Reshaping a minibinder for a Phycisphaerae response regulator

A glutamate sits on a helix of a response regulator transcription factor from Phycisphaerae, placing a negative charge beside a strip of largely nonpolar side chains. This surface is the target of an 83-residue helical minibinder. All structures here are computed, and each change in binding reflects how a prediction model rates the mutant's interface, not a measurement.

Target sequence: MDAMKILVAEDEVEFRQTLGVFLSKHGYCPICVEDGYQALDFAIRERPDLLLLDVHMPAGDGFGVHERVVKHPELTAKPVIFMTHDPSPEVERIAEEHGAIALMHKPFDLVDLLAKIKSALDHGVAEAA

Starting binder: SRRRRGNMTGRERRRERRRERRMRRATLRRALALFREFGADVDEVLARNGLSPAILESDDPAEQRKVIRVLIAYLQKKLREEQ

In silico complex, binder last:
Amino acid sequence: MDAMKILVAEDEVEFRQTLGVFLSKHGYCPICVEDGYQALDFAIRERPDLLLLDVHMPAGDGFGVHERVVKHPELTAKPVIFMTHDPSPEVERIAEEHGAIALMHKPFDLVDLLAKIKSALDHGVAEAA
Amino acid sequence: SRRRRGNMTGRERRRERRRERRMRRATLRRALALFREFGADVDEVLARNGLSPAILESDDPAEQRKVIRVLIAYLQKKLREEQ
Repeated sequence: MDAMKILVAEDEVEFRQTLGVFLSKHGYCPICVEDGYQALDFAIRERPDLLLLDVHMPAGDGFGVHERVVKHPELTAKPVIFMTHDPSPEVERIAEEHGAIALMHKPFDLVDLLAKIKSALDHGVAEAA
Repeated sequence: SRRRRGNMTGRERRRERRRERRMRRATLRRALALFREFGADVDEVLARNGLSPAILESDDPAEQRKVIRVLIAYLQKKLREEQ
């Protein structure tokens, strides 16, 4: 079983579950968590191939989670996609500073998200091999 | 000068509720699109769960969440059956 693992950090239950079904339907292994502490814990435990992080979560924002993952001595850099409802240019700038593949402004098209994920994982897998 | 952060005003709370409603409605549309991708009859699944098709037009947050959960539970079951 070779399904790529995607960590999904999203505090809204129904959207998190919808993302899980969507990603599973498209051949990925979603690891769905509800807050920043779980996101960091499961990033370390599961070593996902891509991080899909909500910027604004209770108990730890997505930028903070990513910073801790990048600084973690046992984790390697993985593509990150941020999700946000905040339209401010400051969120865009911070996402760029984190090297994000994309910043998805809620509500966004799941087909567009899928395209970003495929691009990030297909290119990364080919280069690593 | 502005109020200290950490205390939301009534206007800020109303904006937050409107944002949540918009997101919930978008999630409902996404769940329905996924459901149709599986080729299932939404009215039939709603009926099996004791829900009228009219619930798809409801503005009640609890009813919208229930529809989403019913649809997602069905899709999760279908995914398990396809494996």

The binder presents two helices. Helix 2 runs from target H85 and the loop around P107 across to F15, F22 and K25. Helix 5 follows the target helix from that glutamate, E14, past V21 to K25. Each mutant is made from the best design so far, initially the starting binder.

The first swap is I72E, in helix 5, where the isoleucine rests against target Q17, T18 and V21. Per the model, it probably lowers affinity sharply. No reliable binding arrangement emerges, so new contacts cannot be read. A likely reason is the cost of burying a carboxylate against uncharged residues, close to the target's own negative E14.

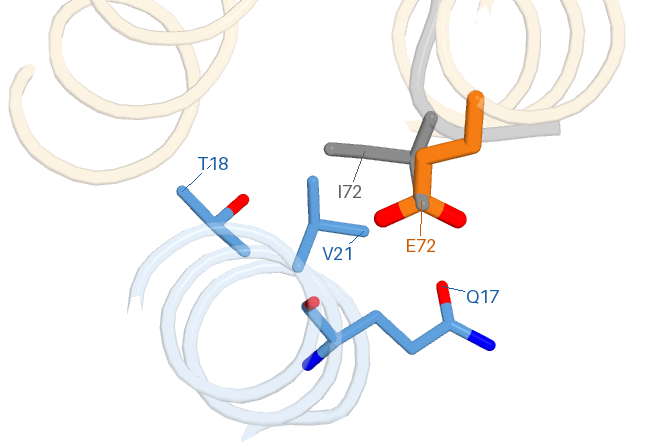
I72E is overlaid on the earlier pose, with the old side chain gray, the new one orange, and target Q17, T18 and V21 blue. Here and below, any dashes link polar atoms that lie close in one sampled model; the description keeps to bonds found in a majority of the models.

R69S shortens a helix 5 arginine that lies against target E14 and forms a salt bridge with it. With the best design so far as the baseline, predicted affinity falls steeply. The model cannot place this mutant with confidence, presumably because serine has neither the charge nor the reach to pair with the glutamate.

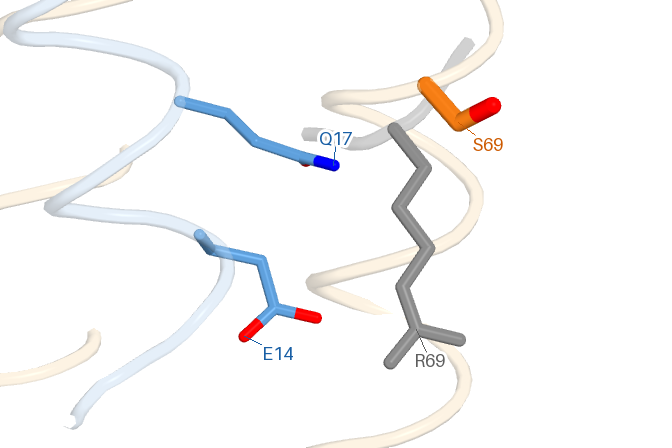
R69S is overlaid on the earlier pose beside target E14 and Q17.

E37N replaces a helix 2 glutamate that only grazes target K25 and H26. The modelled interface is plausibly far less stable, and the docking becomes uncertain. Such light contacts hardly explain the loss, though asparagine gives up any attraction to the lysine and is a poorer helix former.

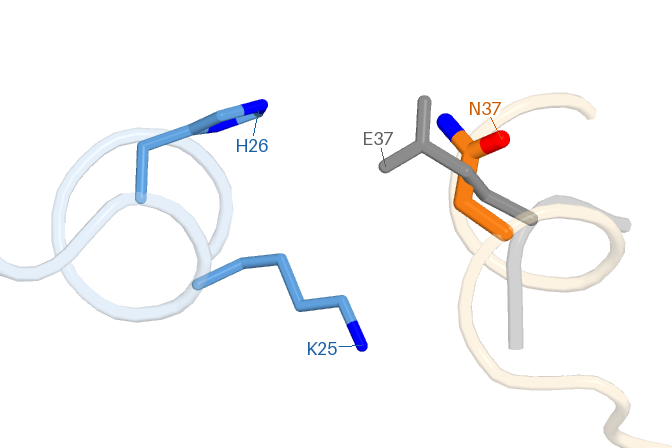
E37N is shown near target K25 and H26.

M23W enlarges a helix 2 methionine nestled among target F15, K106 and P107. Relative to the best design so far, the swap weakens the predicted association. Tryptophan keeps F15 and K106 but trades P107 for target E12, and binder R19 loses its hydrogen bond to target H85. The rigid ring may fit this corner less well than a flexible chain.

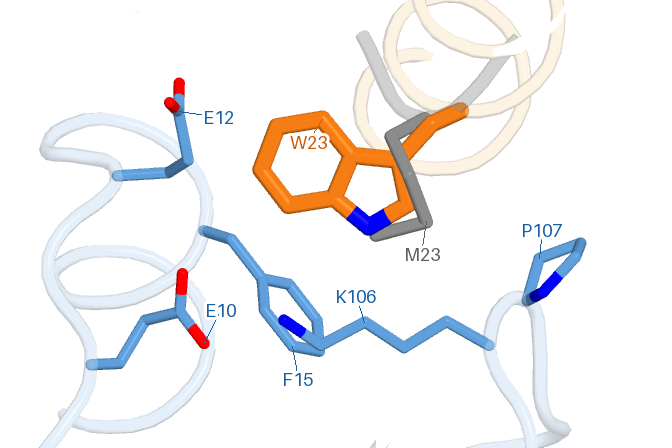
M23W is shown among target E10, E12, F15, K106 and P107.

R69Y puts an aromatic ring in place of the arginine paired with target E14. The likely effect is much weaker predicted binding, and no dependable complex is found. Since both a small and a large neutral residue fail here, the positive charge is probably what matters.

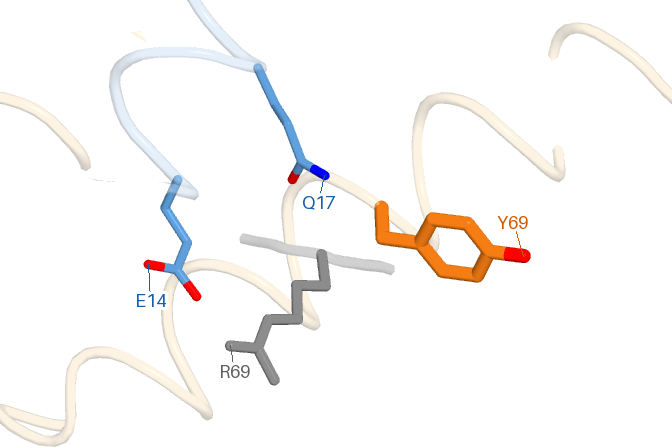
R69Y is overlaid on the earlier pose next to target E14 and Q17.

T27V exchanges a hydroxyl for a methyl group on helix 2, where threonine touches target E14 and F15. Per the model, affinity probably drops a long way, and the binder's position is left unresolved. The two side chains are nearly the same shape, which suggests that the hydroxyl is useful beside the charged glutamate, although no specific hydrogen bond accounts for it.

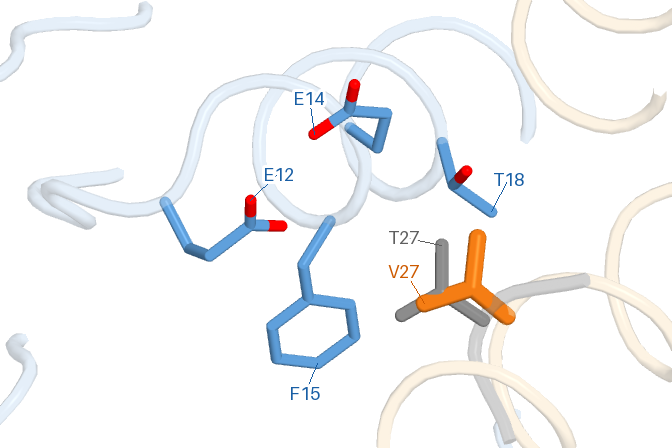
T27V is shown with target E12, E14, F15 and T18.

L75H alters a helix 5 leucine that leans on target V21. Against the best design so far, computed affinity is far lower, with no convincing placement of the binder. Valine offers only hydrocarbon, so it is probably a poor partner for a polar ring whose nitrogens need hydrogen bonds.

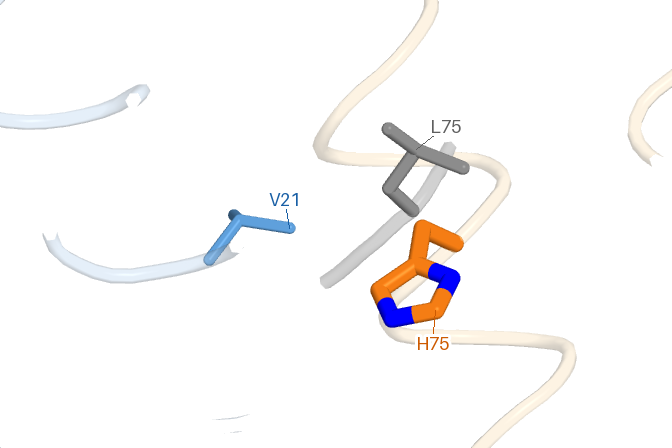
L75H is overlaid on the earlier pose beside target V21.

Next along the helix, Q76K gives a positive charge to a position where glutamine also touches target V21. The predicted interface is plausibly less stable. Lysine keeps the same contact, so the contacts do not explain the decline. A charge may simply be less welcome than a neutral amide beside valine.

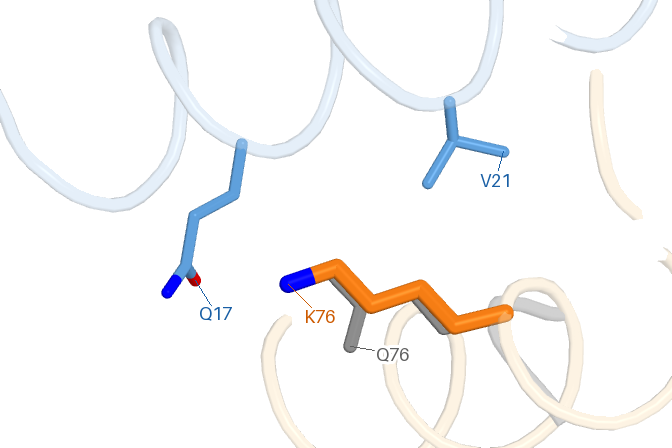
Q76K is shown with target Q17 and V21.

I68K replaces a helix 5 isoleucine that lies against target E14. Relative to the best design so far, the modelled association weakens greatly, and no trustworthy arrangement remains. Although lysine could in principle pair with the glutamate, this position may need a nonpolar side chain against the glutamate's carbon atoms.

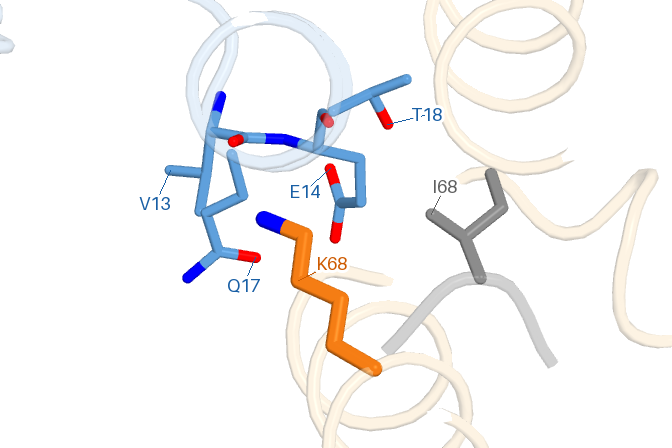
I68K is overlaid on the earlier pose near target V13, E14, Q17 and T18.

L34Y introduces a ring where a helix 2 leucine meets target F22. The expected effect is that binding gets much weaker. The model settles on no clear complex, perhaps because tyrosine is too long, or too polar at its tip, for the space that leucine fills.

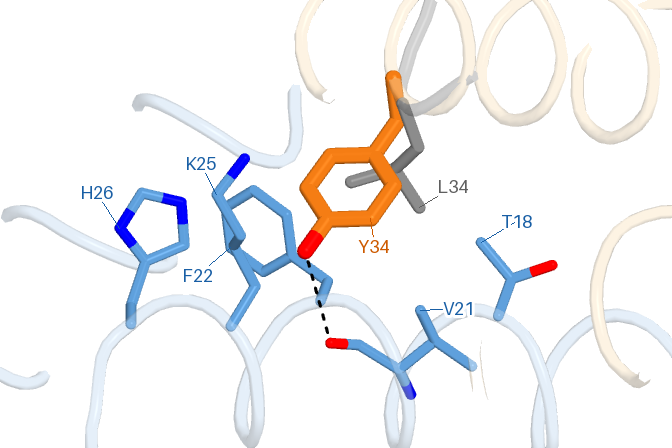
L34Y is shown among target T18, V21, F22, K25 and H26.

Q76R returns to the binder glutamine beside target V21. Per the model, this swap probably lowers affinity severely. Unlike the lysine mutant, it cannot be docked reliably. Both results suggest that positive charge is unhelpful here, on a binder already rich in arginine.

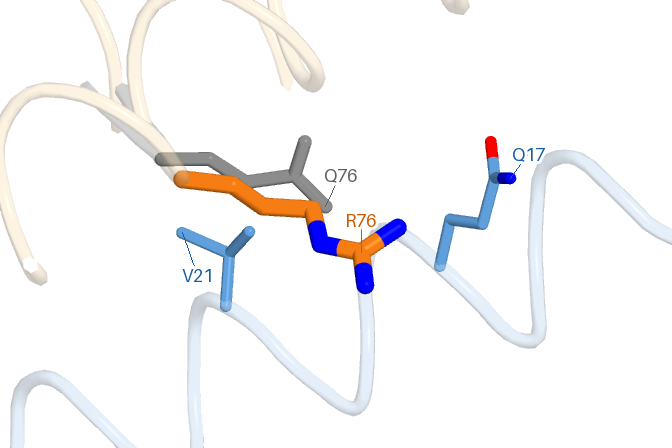
Q76R is shown next to target Q17 and V21.

Q76W replaces the same glutamine, still touching target V21, with a large neutral ring. With the best design so far as the baseline, predicted affinity falls, though less than with arginine. Tryptophan spreads over target G20, V21 and S24, while binder R30 loses touch with target F15. The extra bulk may disturb the fit elsewhere, so charge cannot be the whole story at this position.

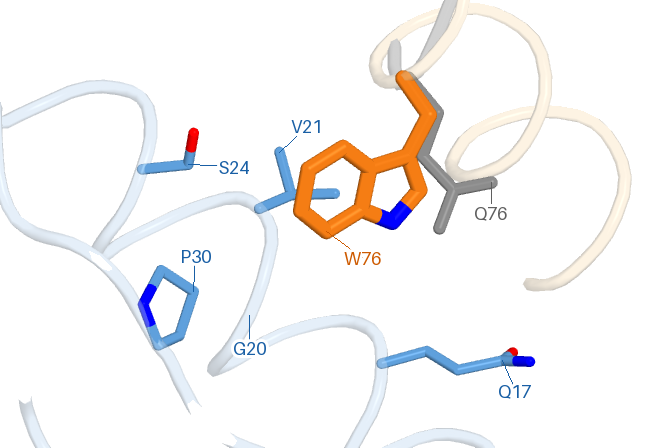
Q76W is shown with target Q17, G20, V21, S24 and P30.

I68L moves a methyl branch on the binder residue lying against target E14. The modelled interface is plausibly far more stable, and this mutant becomes the best design so far. Leucine still touches E14, but its surroundings adjust. Binder E37 gains a hydrogen bond to target H26, binder F38 reaches target V21, and binder I72 shifts from target T18 to E14. Meanwhile binder R65 leaves E14, and binder R19 loses its hydrogen bond to target H85. Leucine is nonpolar, unlike lysine, and branches farther from the backbone than isoleucine, which may let both helices seat better.

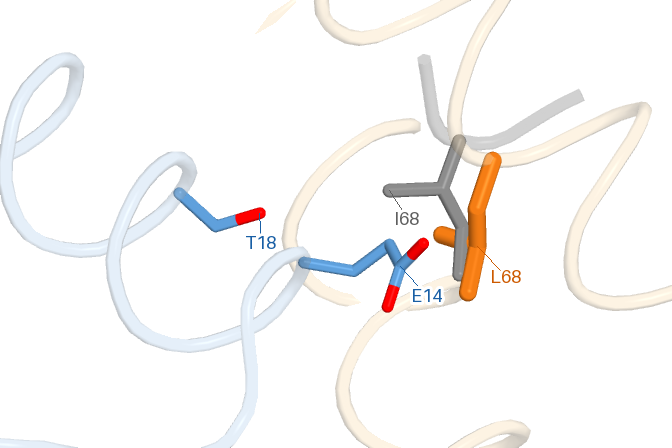
I68L is shown beside target E14 and T18.

With L68 in place, A31L enlarges a helix 2 alanine that scarcely reaches target T18. Relative to the best design so far, the swap strengthens the predicted association, and it is carried forward. Leucine now sits against T18, and binder T27 also comes into contact with that threonine. The larger side chain probably fills a gap left by alanine.

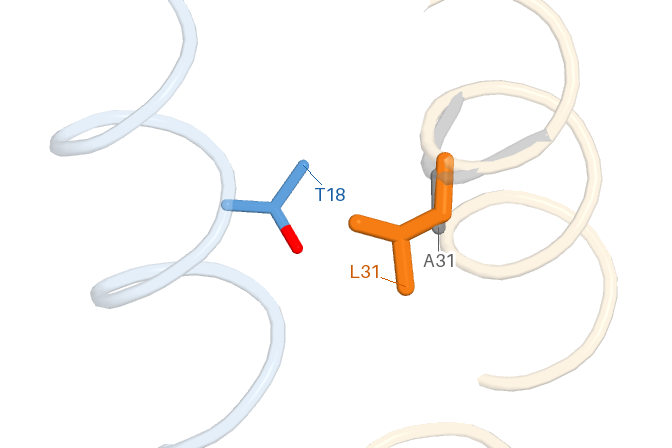
A31L is shown beside target T18.

A47E adds a negative charge on helix 3, where the alanine makes no lasting contact with the target. The expected effect is that binding gets neither appreciably stronger nor weaker, and the swap is not kept. The glutamate makes no consistent contact either, which probably explains the indifference.

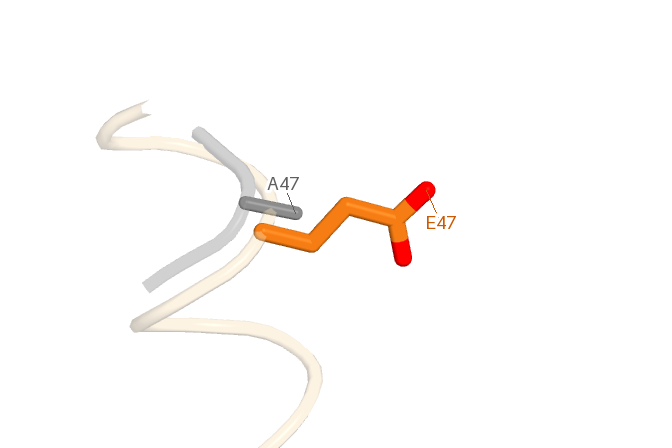
A47E is shown with no target residue close enough to draw.

L79Y replaces a helix 5 leucine that touches target V21, S24 and K25. Per the model, it probably lowers affinity greatly, so leucine stays. Tyrosine keeps S24 and K25 and adds a hydrogen bond to the S24 backbone, but it leaves V21, and binder E82 loses a salt bridge to target K25. The new hydrogen bond apparently cannot repay those losses.

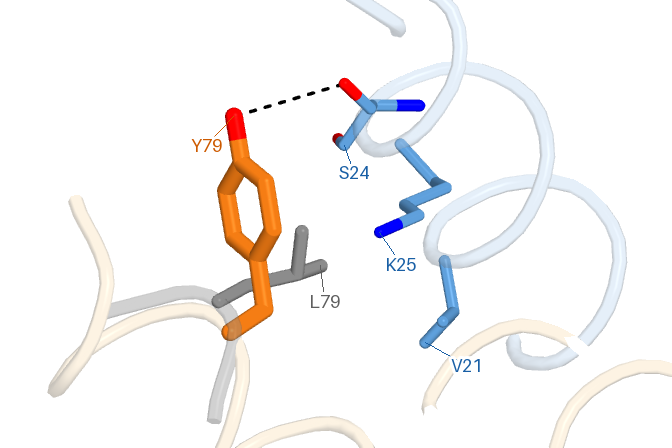
L79Y is shown with target V21, S24 and K25.

The best design overall carries I68L and A31L and is predicted to bind far better than the start.

Final binder: SRRRRGNMTGRERRRERRRERRMRRATLRRLLALFREFGADVDEVLARNGLSPAILESDDPAEQRKVLRVLIAYLQKKLREEQ

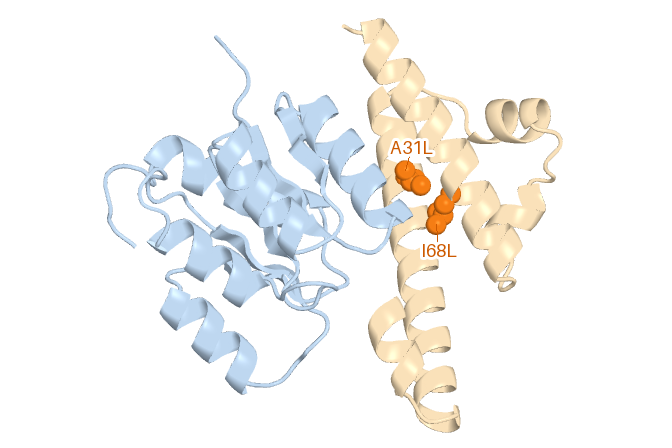
The final complex is shown with the target pale blue, the binder pale orange, and the side chains from A31L and I68L as orange spheres.

The predictions favor a binder that meets target E14 with both charge and shape: R69 for the salt bridge, and nonpolar L68 and I72 alongside. Across target T18, V21 and F22 they favor the leucines at binder positions 31, 34, 75 and 79, accompanied by F38. Flexible M23 suits the corner by target F15, and small, polar T27 suits the space beside E14.

Polar contacts line the edges of the final model. Binder E37 hydrogen bonds to target H26, binder E82 pairs with target K25, and binder R30 reaches the backbone of target F108. The bond from binder R19 to target H85 is also present again. Of these binder residues, only E37 is probed by a swap, and the model prefers it to asparagine.

The predictions disfavor charged or polar replacements at binder positions 68, 72 and 75, large rings at 23, 34 and 79, neutral residues at 69, valine at 27, and lysine, arginine or tryptophan in place of Q76. What they reward is modest adjustment of aliphatic shape against the target helix, with the existing charges left in place.